Reading a nanobody interface on an acyl carrier protein

The surface this nanobody covers is a largely helical face of an acyl carrier protein from Streptomyces bohaiensis, together with an adjoining loop. It mixes nonpolar side chains with many acidic ones.

Target: MNDQHAAATAGPSEDERAVQDWVLERLAAHLEVPVEQLPEDAVFTEVGLSSIRAVELVTEIEEQYDLELSPVLLYDHPSVLEVARRVTEARRGVAAGADG

Starting nanobody: EVQLVESGGGLVQTGGSLRLSCTASGSVLLFKLIGWYRQVPGTQYELVAGIYNPKLILYEDSVKGRFTISRDNAKNTLYLQMNSLKPEDTGMYYCAGRPRGKRRKSWGQGTQVTVSS

In silico complex, binder last:
Amino acid sequence: MNDQHAAATAGPSEDERAVQDWVLERLAAHLEVPVEQLPEDAVFTEVGLSSIRAVELVTEIEEQYDLELSPVLLYDHPSVLEVARRVTEARRGVAAGADG
Amino acid sequence: EVQLVESGGGLVQTGGSLRLSCTASGSVLLFKLIGWYRQVPGTQYELVAGIYNPKLILYEDSVKGRFTISRDNAKNTLYLQMNSLKPEDTGMYYCAGRPRGKRRKSWGQGTQVTVSS
Repeated sequence: MNDQHAAATAGPSEDERAVQDWVLERLAAHLEVPVEQLPEDAVFTEVGLSSIRAVELVTEIEEQYDLELSPVLLYDHPSVLEVARRVTEARRGVAAGADG
Repeated sequence: EVQLVESGGGLVQTGGSLRLSCTASGSVLLFKLIGWYRQVPGTQYELVAGIYNPKLILYEDSVKGRFTISRDNAKNTLYLQMNSLKPEDTGMYYCAGRPRGKRRKSWGQGTQVTVSS
């Protein structure tokens, strides 16, 4: 990964926003609430998503975007935005091909 | 196309035990997440126990302390030991997971678990 962890800029990119919206909709489905009731950057544990449901959501994301995410994500109490950033980074790596 | 075949379901009284088995036609290590789903008719499938490869084991709250998921890599078999069964555990149990490099989950045929009072 690039050194983008220290980026100070606000807001997700257009690609990240699309992923964020999709993830938020899936999160709402798992919680059985309307998506409009969730914060746009919902933190999974704070909105009541159990650990097993979070793993299930991550695998749905991997299936949707045909990628593999680091299992470390599951230990960091992720938010919708953080997941969207990681998905977007993974997709850019796949689309750009390998440097090595 | 990894195939999954469940067995071990049946009728048991409240407080009883069952051991479900799921044999894969390939290595169970090919799944990033593999686990046991249950369905009560008319509801969504619920992941009740899962192994997130290689070592993270997860349970739905309602089964913690009663169910134990495990695998035998040499036999390519996933197990669910179900103890202290309750009538609300009744349902069709499926072994399922998404093999690495595949978009869709592989599902077994299901095995019925019925817990009588």

Every structure and effect on binding here comes from prediction, so each is a plausible guess and none is a measurement. Numbering is sequential along each chain, without antibody conventions. All substitutions are in the binder, and each variant is built on and compared with the running best, initially the starting nanobody.

Problem. Binder Leu33 in CDR1 rests on target Val55 and Thr59, while Arg100 in CDR3 forms a salt bridge with target Glu68. What does L33Q/R100S do?

Solution. It is predicted to impair binding. No reliable pose emerges, and the cost could lie in lost nonpolar packing, lost charge or both.

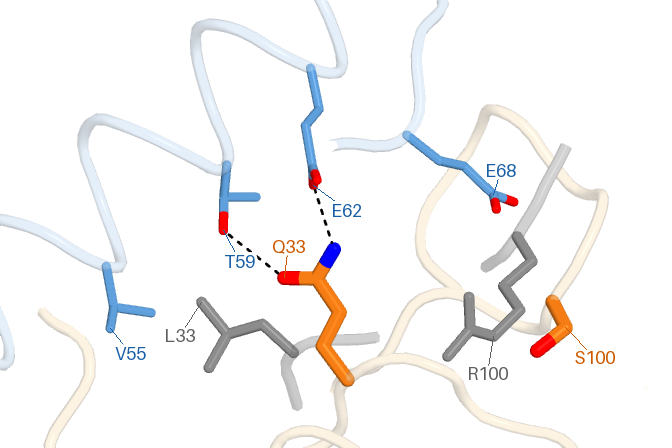
L33Q/R100S near target Val55, Thr59, Glu62 and Glu68, with old side chains gray, new ones orange and target residues blue. In every panel, a dashed line is a polar contact in that particular model; the text follows the consensus of the predictions, so the two can differ.

Problem. Leu58 in CDR2 lies against target Ile52 and Val55. Arg98 in CDR3 touches target Glu63 and pairs with Glu62. How does L58R/R98K fare?

Solution. It brings a predicted gain and becomes the running best. Arg58 adds target Ser51 to its contacts, Lys98 keeps only Glu63, and binder Tyr52 gains a hydrogen bond to target Glu62. Other polar contacts disappear, and neither substitution can be credited alone.

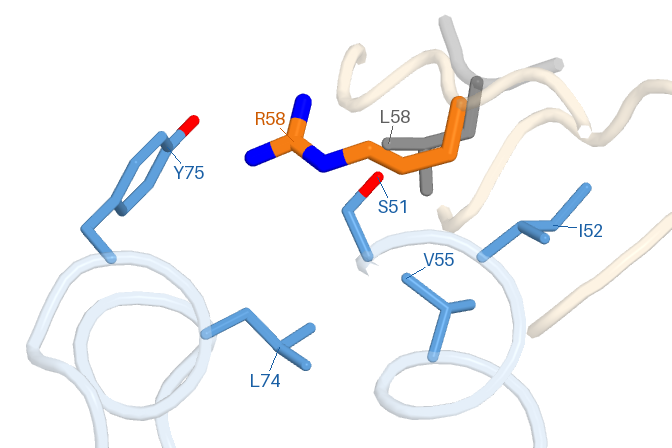
L58R beside target Ser51, Ile52, Val55, Leu74 and Tyr75.

Problem. Starting from those contacts of Arg58 and Lys98, what follows from R58L/K98V?

Solution. This variant is predicted to bind more weakly. Leu58 lets go of target Ser51, while Val98 still touches Glu63. It differs from the starting nanobody only at 98, where valine may suit the acidic surroundings less than a positive side chain does.

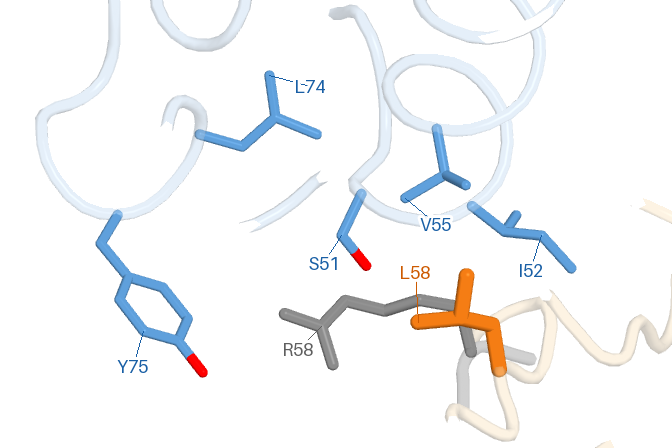
R58L beside target Ser51, Ile52, Val55, Leu74 and Tyr75.

Problem. Binder Leu33 now touches target Val55, Glu56 and Thr59, and Leu56 in CDR2 touches target Leu74 and Tyr75. What about L33I/L56F?

Solution. The predicted loss is large, and the binder cannot be placed with confidence. Both positions stay nonpolar, so shape may matter.

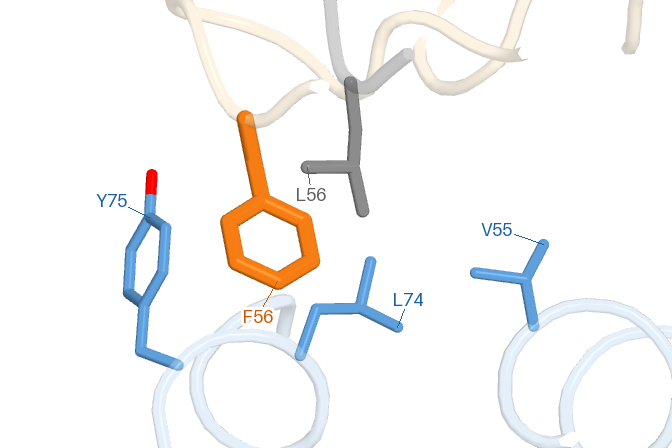
L56F near target Val55, Leu74 and Tyr75.

Problem. Tyr52 in CDR2 covers target Val55, Pro71 and Leu74 and hydrogen-bonds to Glu62. What happens when it changes along with Leu56, in Y52D/L56Y?

Solution. The pair is predicted to be strongly deleterious, leaving the pose uncertain. Aspartate probably fits poorly against nonpolar residues and near a glutamate, though Tyr56 may share the blame.

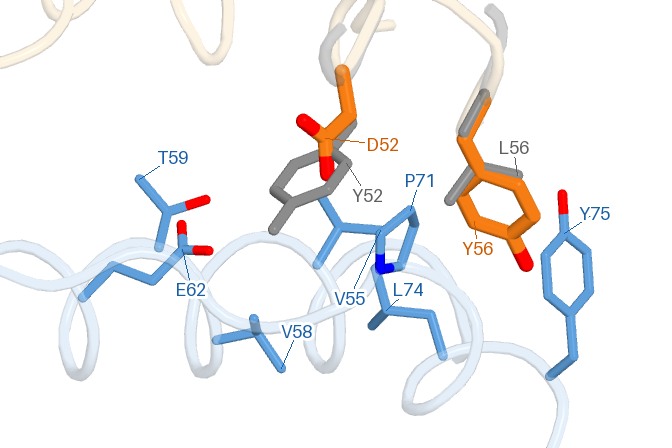
Y52D/L56Y overlaid on the earlier pose, with target Val55, Glu62, Pro71, Leu74 and Tyr75.

Problem. L33Y/L56V enlarges the binder side chain over target Thr59 and shrinks the one over Tyr75. What is the effect?

Solution. It is predicted to impair binding greatly. With no dependable structure, crowding at 33 and lost reach at 56 remain conjectures.

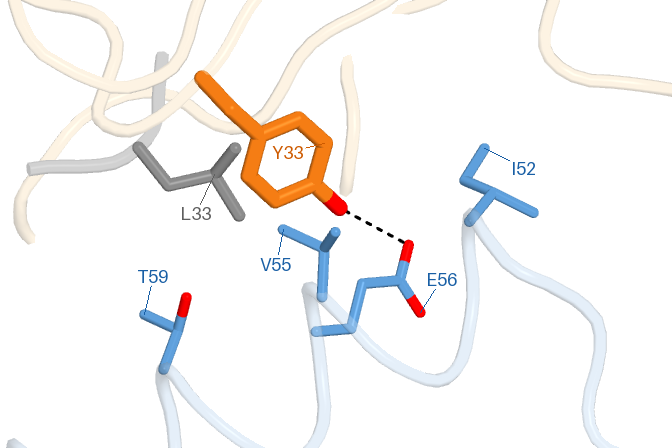
L33Y among target Ile52, Val55, Glu56 and Thr59.

Problem. Gly50 in CDR2 only grazes target Ile52. How does L33I/G50L, which also alters the leucine over target Val55, compare?

Solution. It is predicted to bind far more weakly, without a settled pose. There may be no room for leucine at 50, but Ile33 also appeared in an earlier predicted loss.

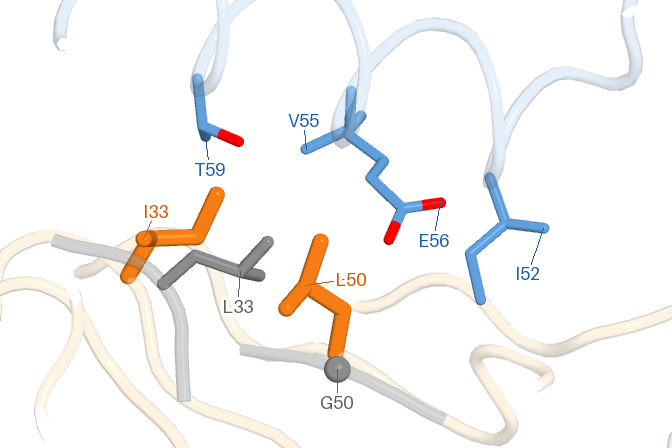
L33I/G50L near target Ile52, Val55, Glu56 and Thr59.

Problem. Lys55 in CDR2 has no lasting target contact, whereas Arg100 pairs with target Glu68. What does K55I/R100Y do?

Solution. It gives a predicted loss and no trustworthy pose. Removing positive charge at both positions may reduce attraction to this acidic face.

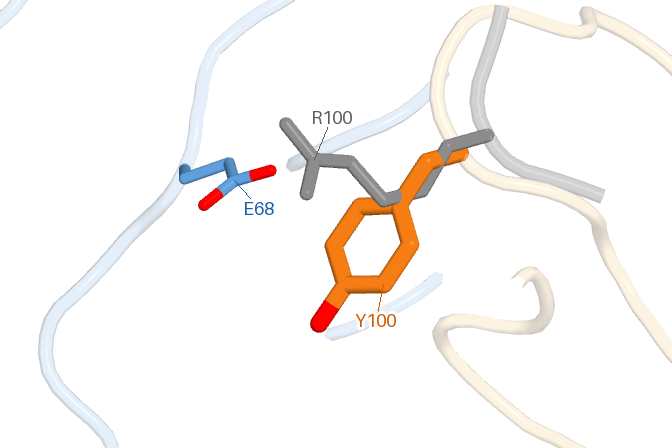
R100Y overlaid on the earlier pose, beside target Glu68.

Problem. Y52N/L56I changes the binder residues that cover target Pro71, Leu74 and Tyr75. What should we expect?

Solution. The predicted loss is severe, and the binder's placement is unresolved. Asparagine is neutral, so charge repulsion cannot explain this one; the missing ring or the altered branching at 56 might.

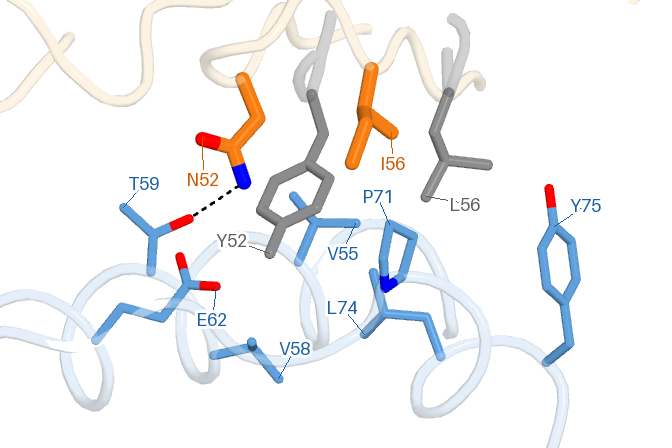
Y52N/L56I near target Val55, Glu62, Pro71, Leu74 and Tyr75.

Problem. Neither Pro54 in CDR2 nor Lys105 in CDR3 makes steady contact with the target. What comes of P54N/K105R?

Solution. It is predicted to improve binding greatly and becomes the running best. Arg105 forms salt bridges with target Glu56 and Glu63 and lies against Thr59, while framework Tyr37 gains a hydrogen bond to Glu56. Arginine's broad guanidinium group probably spans these acids better than lysine's amine. Asn54 makes no steady contact, but could contribute through loop shape.

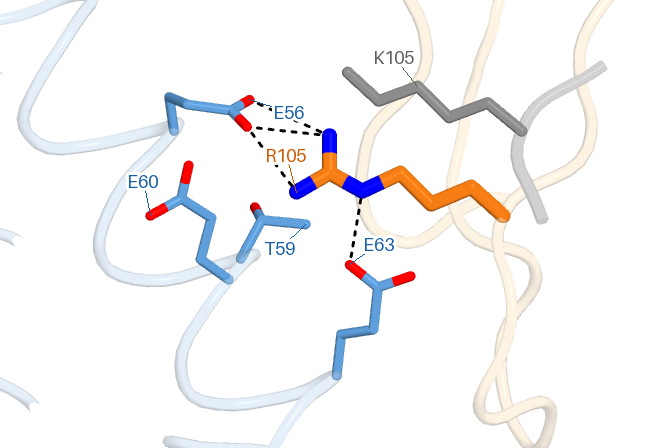
K105R among target Glu56, Thr59, Glu60 and Glu63.

Problem. Binder Tyr52 still covers target Val55, Pro71 and Leu74. Arg103 in CDR3 touches target Asp66 and hydrogen-bonds to the backbone of Glu63 and Gln64. How does Y52M/R103Y fare?

Solution. It is predicted to be highly deleterious, with no convincing pose. Flexible methionine may be a poor stand-in for a flat ring, and the change at 103 removes a charge beside an acid.

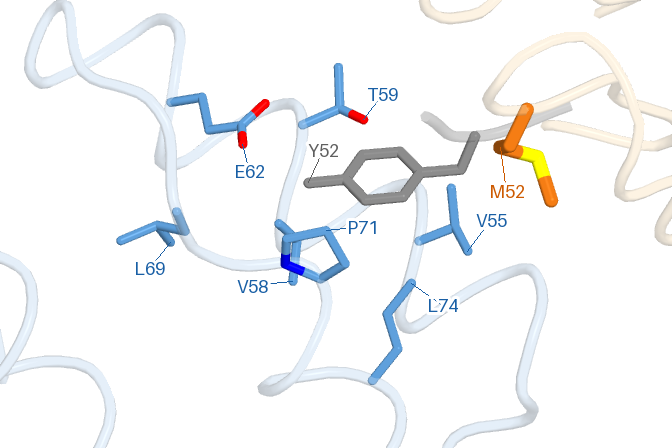
Y52M near target Val55, Glu62, Pro71 and Leu74.

Problem. Asn53 in CDR2 touches target Pro71, and Arg105 bridges target Glu56 and Glu63. What does N53L/R105Y do?

Solution. A large predicted loss results. Leu53 keeps Pro71, but Tyr105 merely brushes Thr59, and binder Tyr37 loses Glu56. The missing salt bridges are the likelier cause.

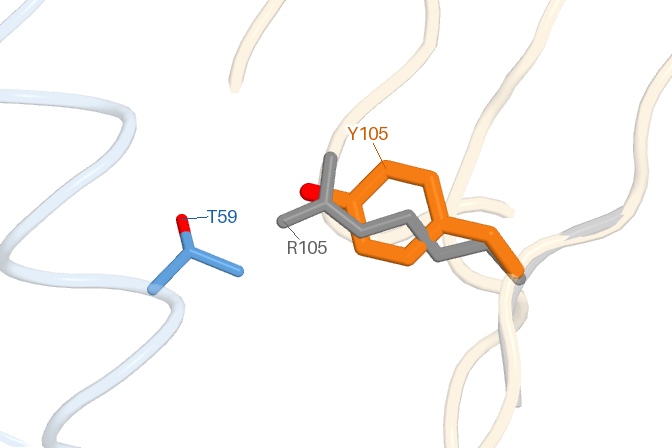
R105Y near target Thr59, with the old binder overlaid on the new pose.

Problem. By now binder Arg58 rests only on target Ile52, and Arg100 scarcely reaches Glu68. What about R58L/R100F?

Solution. The pair is predicted to be beneficial and is carried forward. Leu58 packs against target Ser51, Ile52 and Val55, while Phe100 only skims Glu68. Binder Lys32 takes up a salt bridge to Glu68, perhaps making Arg100 dispensable here. Binder Tyr52 loses its hydrogen bond to Glu62, and Leu56 loses Tyr75. Leu58 also featured in a predicted loss, so its value seems to depend on context.

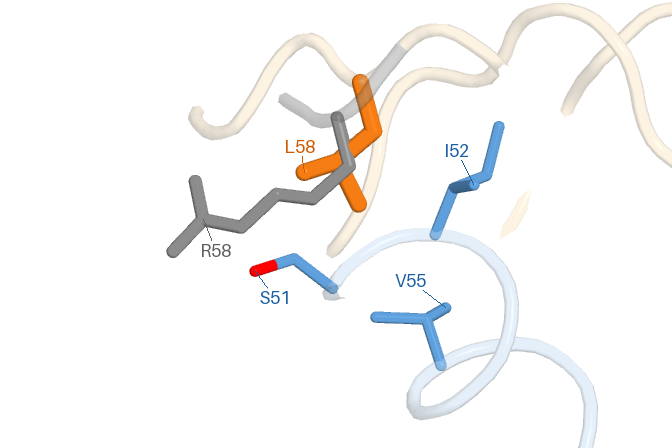
R58L beside target Ser51, Ile52 and Val55.

Problem. Binder Tyr59 in CDR2 grazes target Ile52, as Phe100 does Glu68. What follows from Y59G/F100L?

Solution. It is predicted to bind much more weakly. Gly59 still grazes Ile52, Leu100 has no steady contact, and binder Tyr37 loses target Glu56. The effect may be indirect, through the binder's own shape.

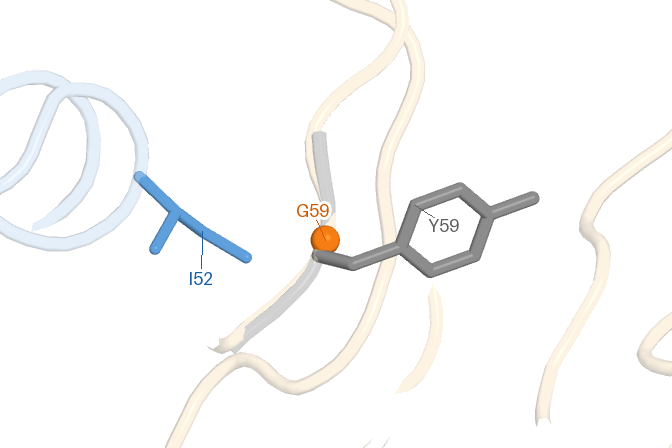
Y59G near target Ile52.

Problem. And Y59R/F100I, at the same lightly touching positions?

Solution. This too is a large predicted loss. Arg59 grazes target Ile52, Ile100 loses Glu68, and binder Lys102 leaves target Leu67. These small shifts do not explain the size of the effect.

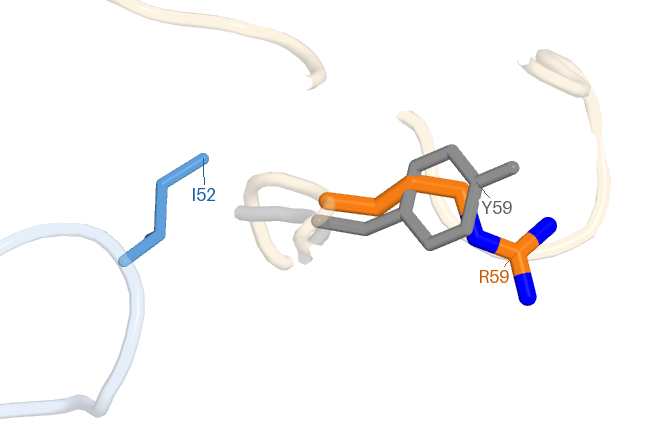
Y59R near target Ile52.

Problem. Leu30 in CDR1 has no steady target contact, and Lys98 lies on target Thr59 and Glu63. How does L30N/K98V compare?

Solution. It is predicted to impair binding. Val98 barely reaches Thr59, and binder Gly101 loses its backbone hydrogen bond to target Glu68. Both variants with Val98 give predicted losses, suggesting that length or charge helps here.

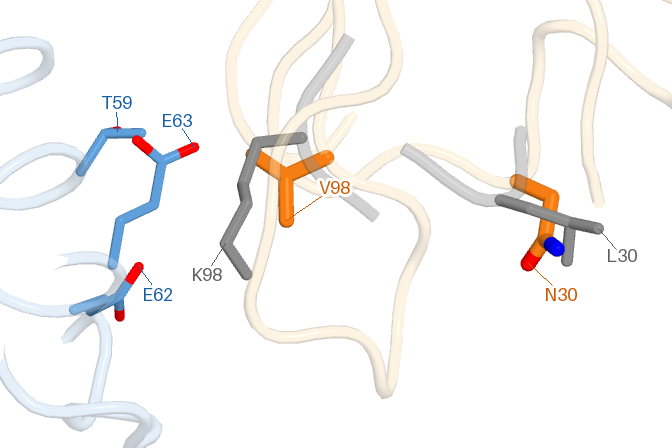
L30N/K98V with target Thr59, Glu62 and Glu63.

Problem. G101S/R105I alters that CDR3 glycine at target Glu68 and the arginine between target Glu56 and Glu63. What happens?

Solution. The predicted loss is large, and no pose is credible. Isoleucine cannot form salt bridges, and serine may restrict the loop's backbone.

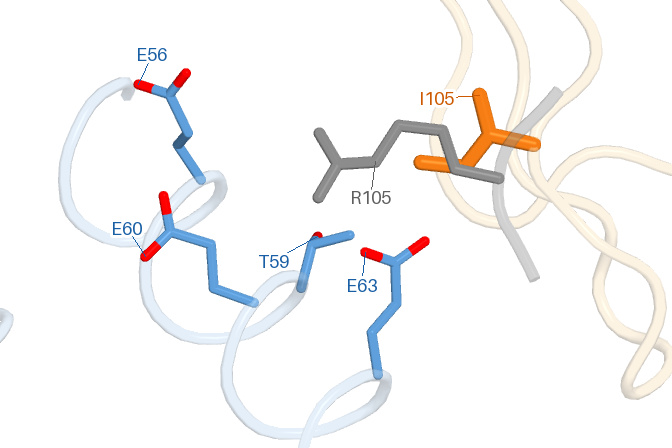
R105I among target Glu56, Thr59, Glu60 and Glu63.

Problem. Y59F/R105H removes a hydroxyl from the tyrosine near target Ile52 and replaces the bridging arginine. What is the result?

Solution. It is predicted to be strongly deleterious. Phe59 still grazes Ile52. His105 hydrogen-bonds to target Glu63 but forms no salt bridge, and binder Tyr37 loses Glu56. Shorter and mostly uncharged, histidine probably cannot do arginine's job.

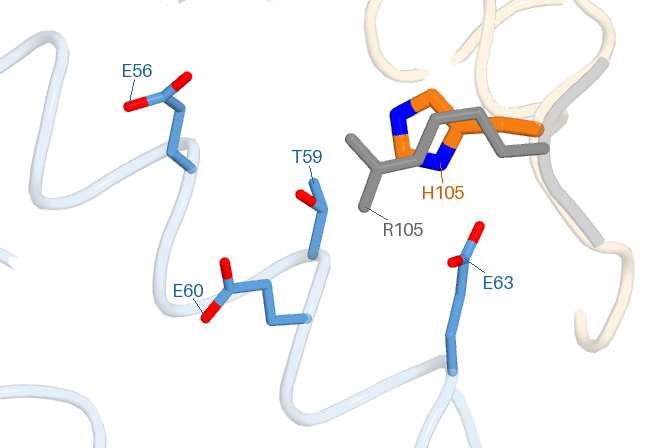
R105H among target Glu56, Thr59, Glu60 and Glu63.

The overall best carries P54N/R98K/R100F/K105R, with leucine restored at 58. It has a confidently modelled interface and is predicted to bind far more tightly than the starting nanobody.

Final nanobody: EVQLVESGGGLVQTGGSLRLSCTASGSVLLFKLIGWYRQVPGTQYELVAGIYNNKLILYEDSVKGRFTISRDNAKNTLYLQMNSLKPEDTGMYYCAGKPFGKRRRSWGQGTQVTVSS

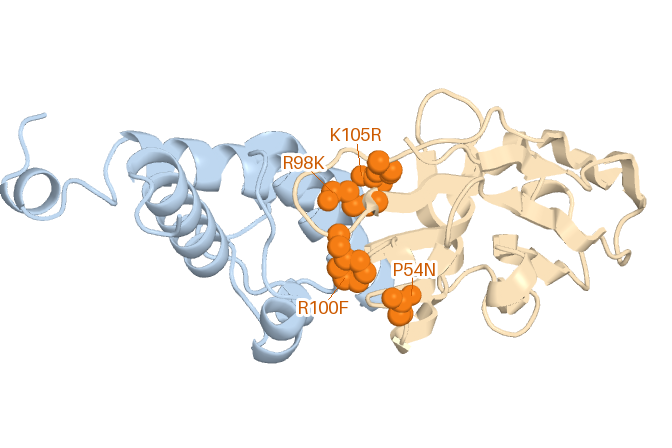
The whole final complex, target pale blue and binder pale orange, with side chains that differ from the start as orange spheres.

What does this target want? The predictions favor positive side chains at its acids: binder Arg105 between target Glu56 and Glu63, supported by Tyr37, along with Lys32 at target Glu62 and Glu68, and Lys98 against Thr59 and Glu63. Binder Glu60 supplies the opposite charge for target Arg53.

They also favor well-fitted nonpolar cover: binder Leu33 on target Val55 and Thr59, Tyr52 on Val55, Pro71 and Leu74, and Leu47 and Leu58 on Ile52. They argue against replacing binder Arg105, Tyr52 or Leu33, or shortening Lys98 to valine, and suggest caution at Leu56, Tyr59, Phe100 and the glycines at 50 and 101. Because substitutions always came in pairs, each of these preferences is an inference.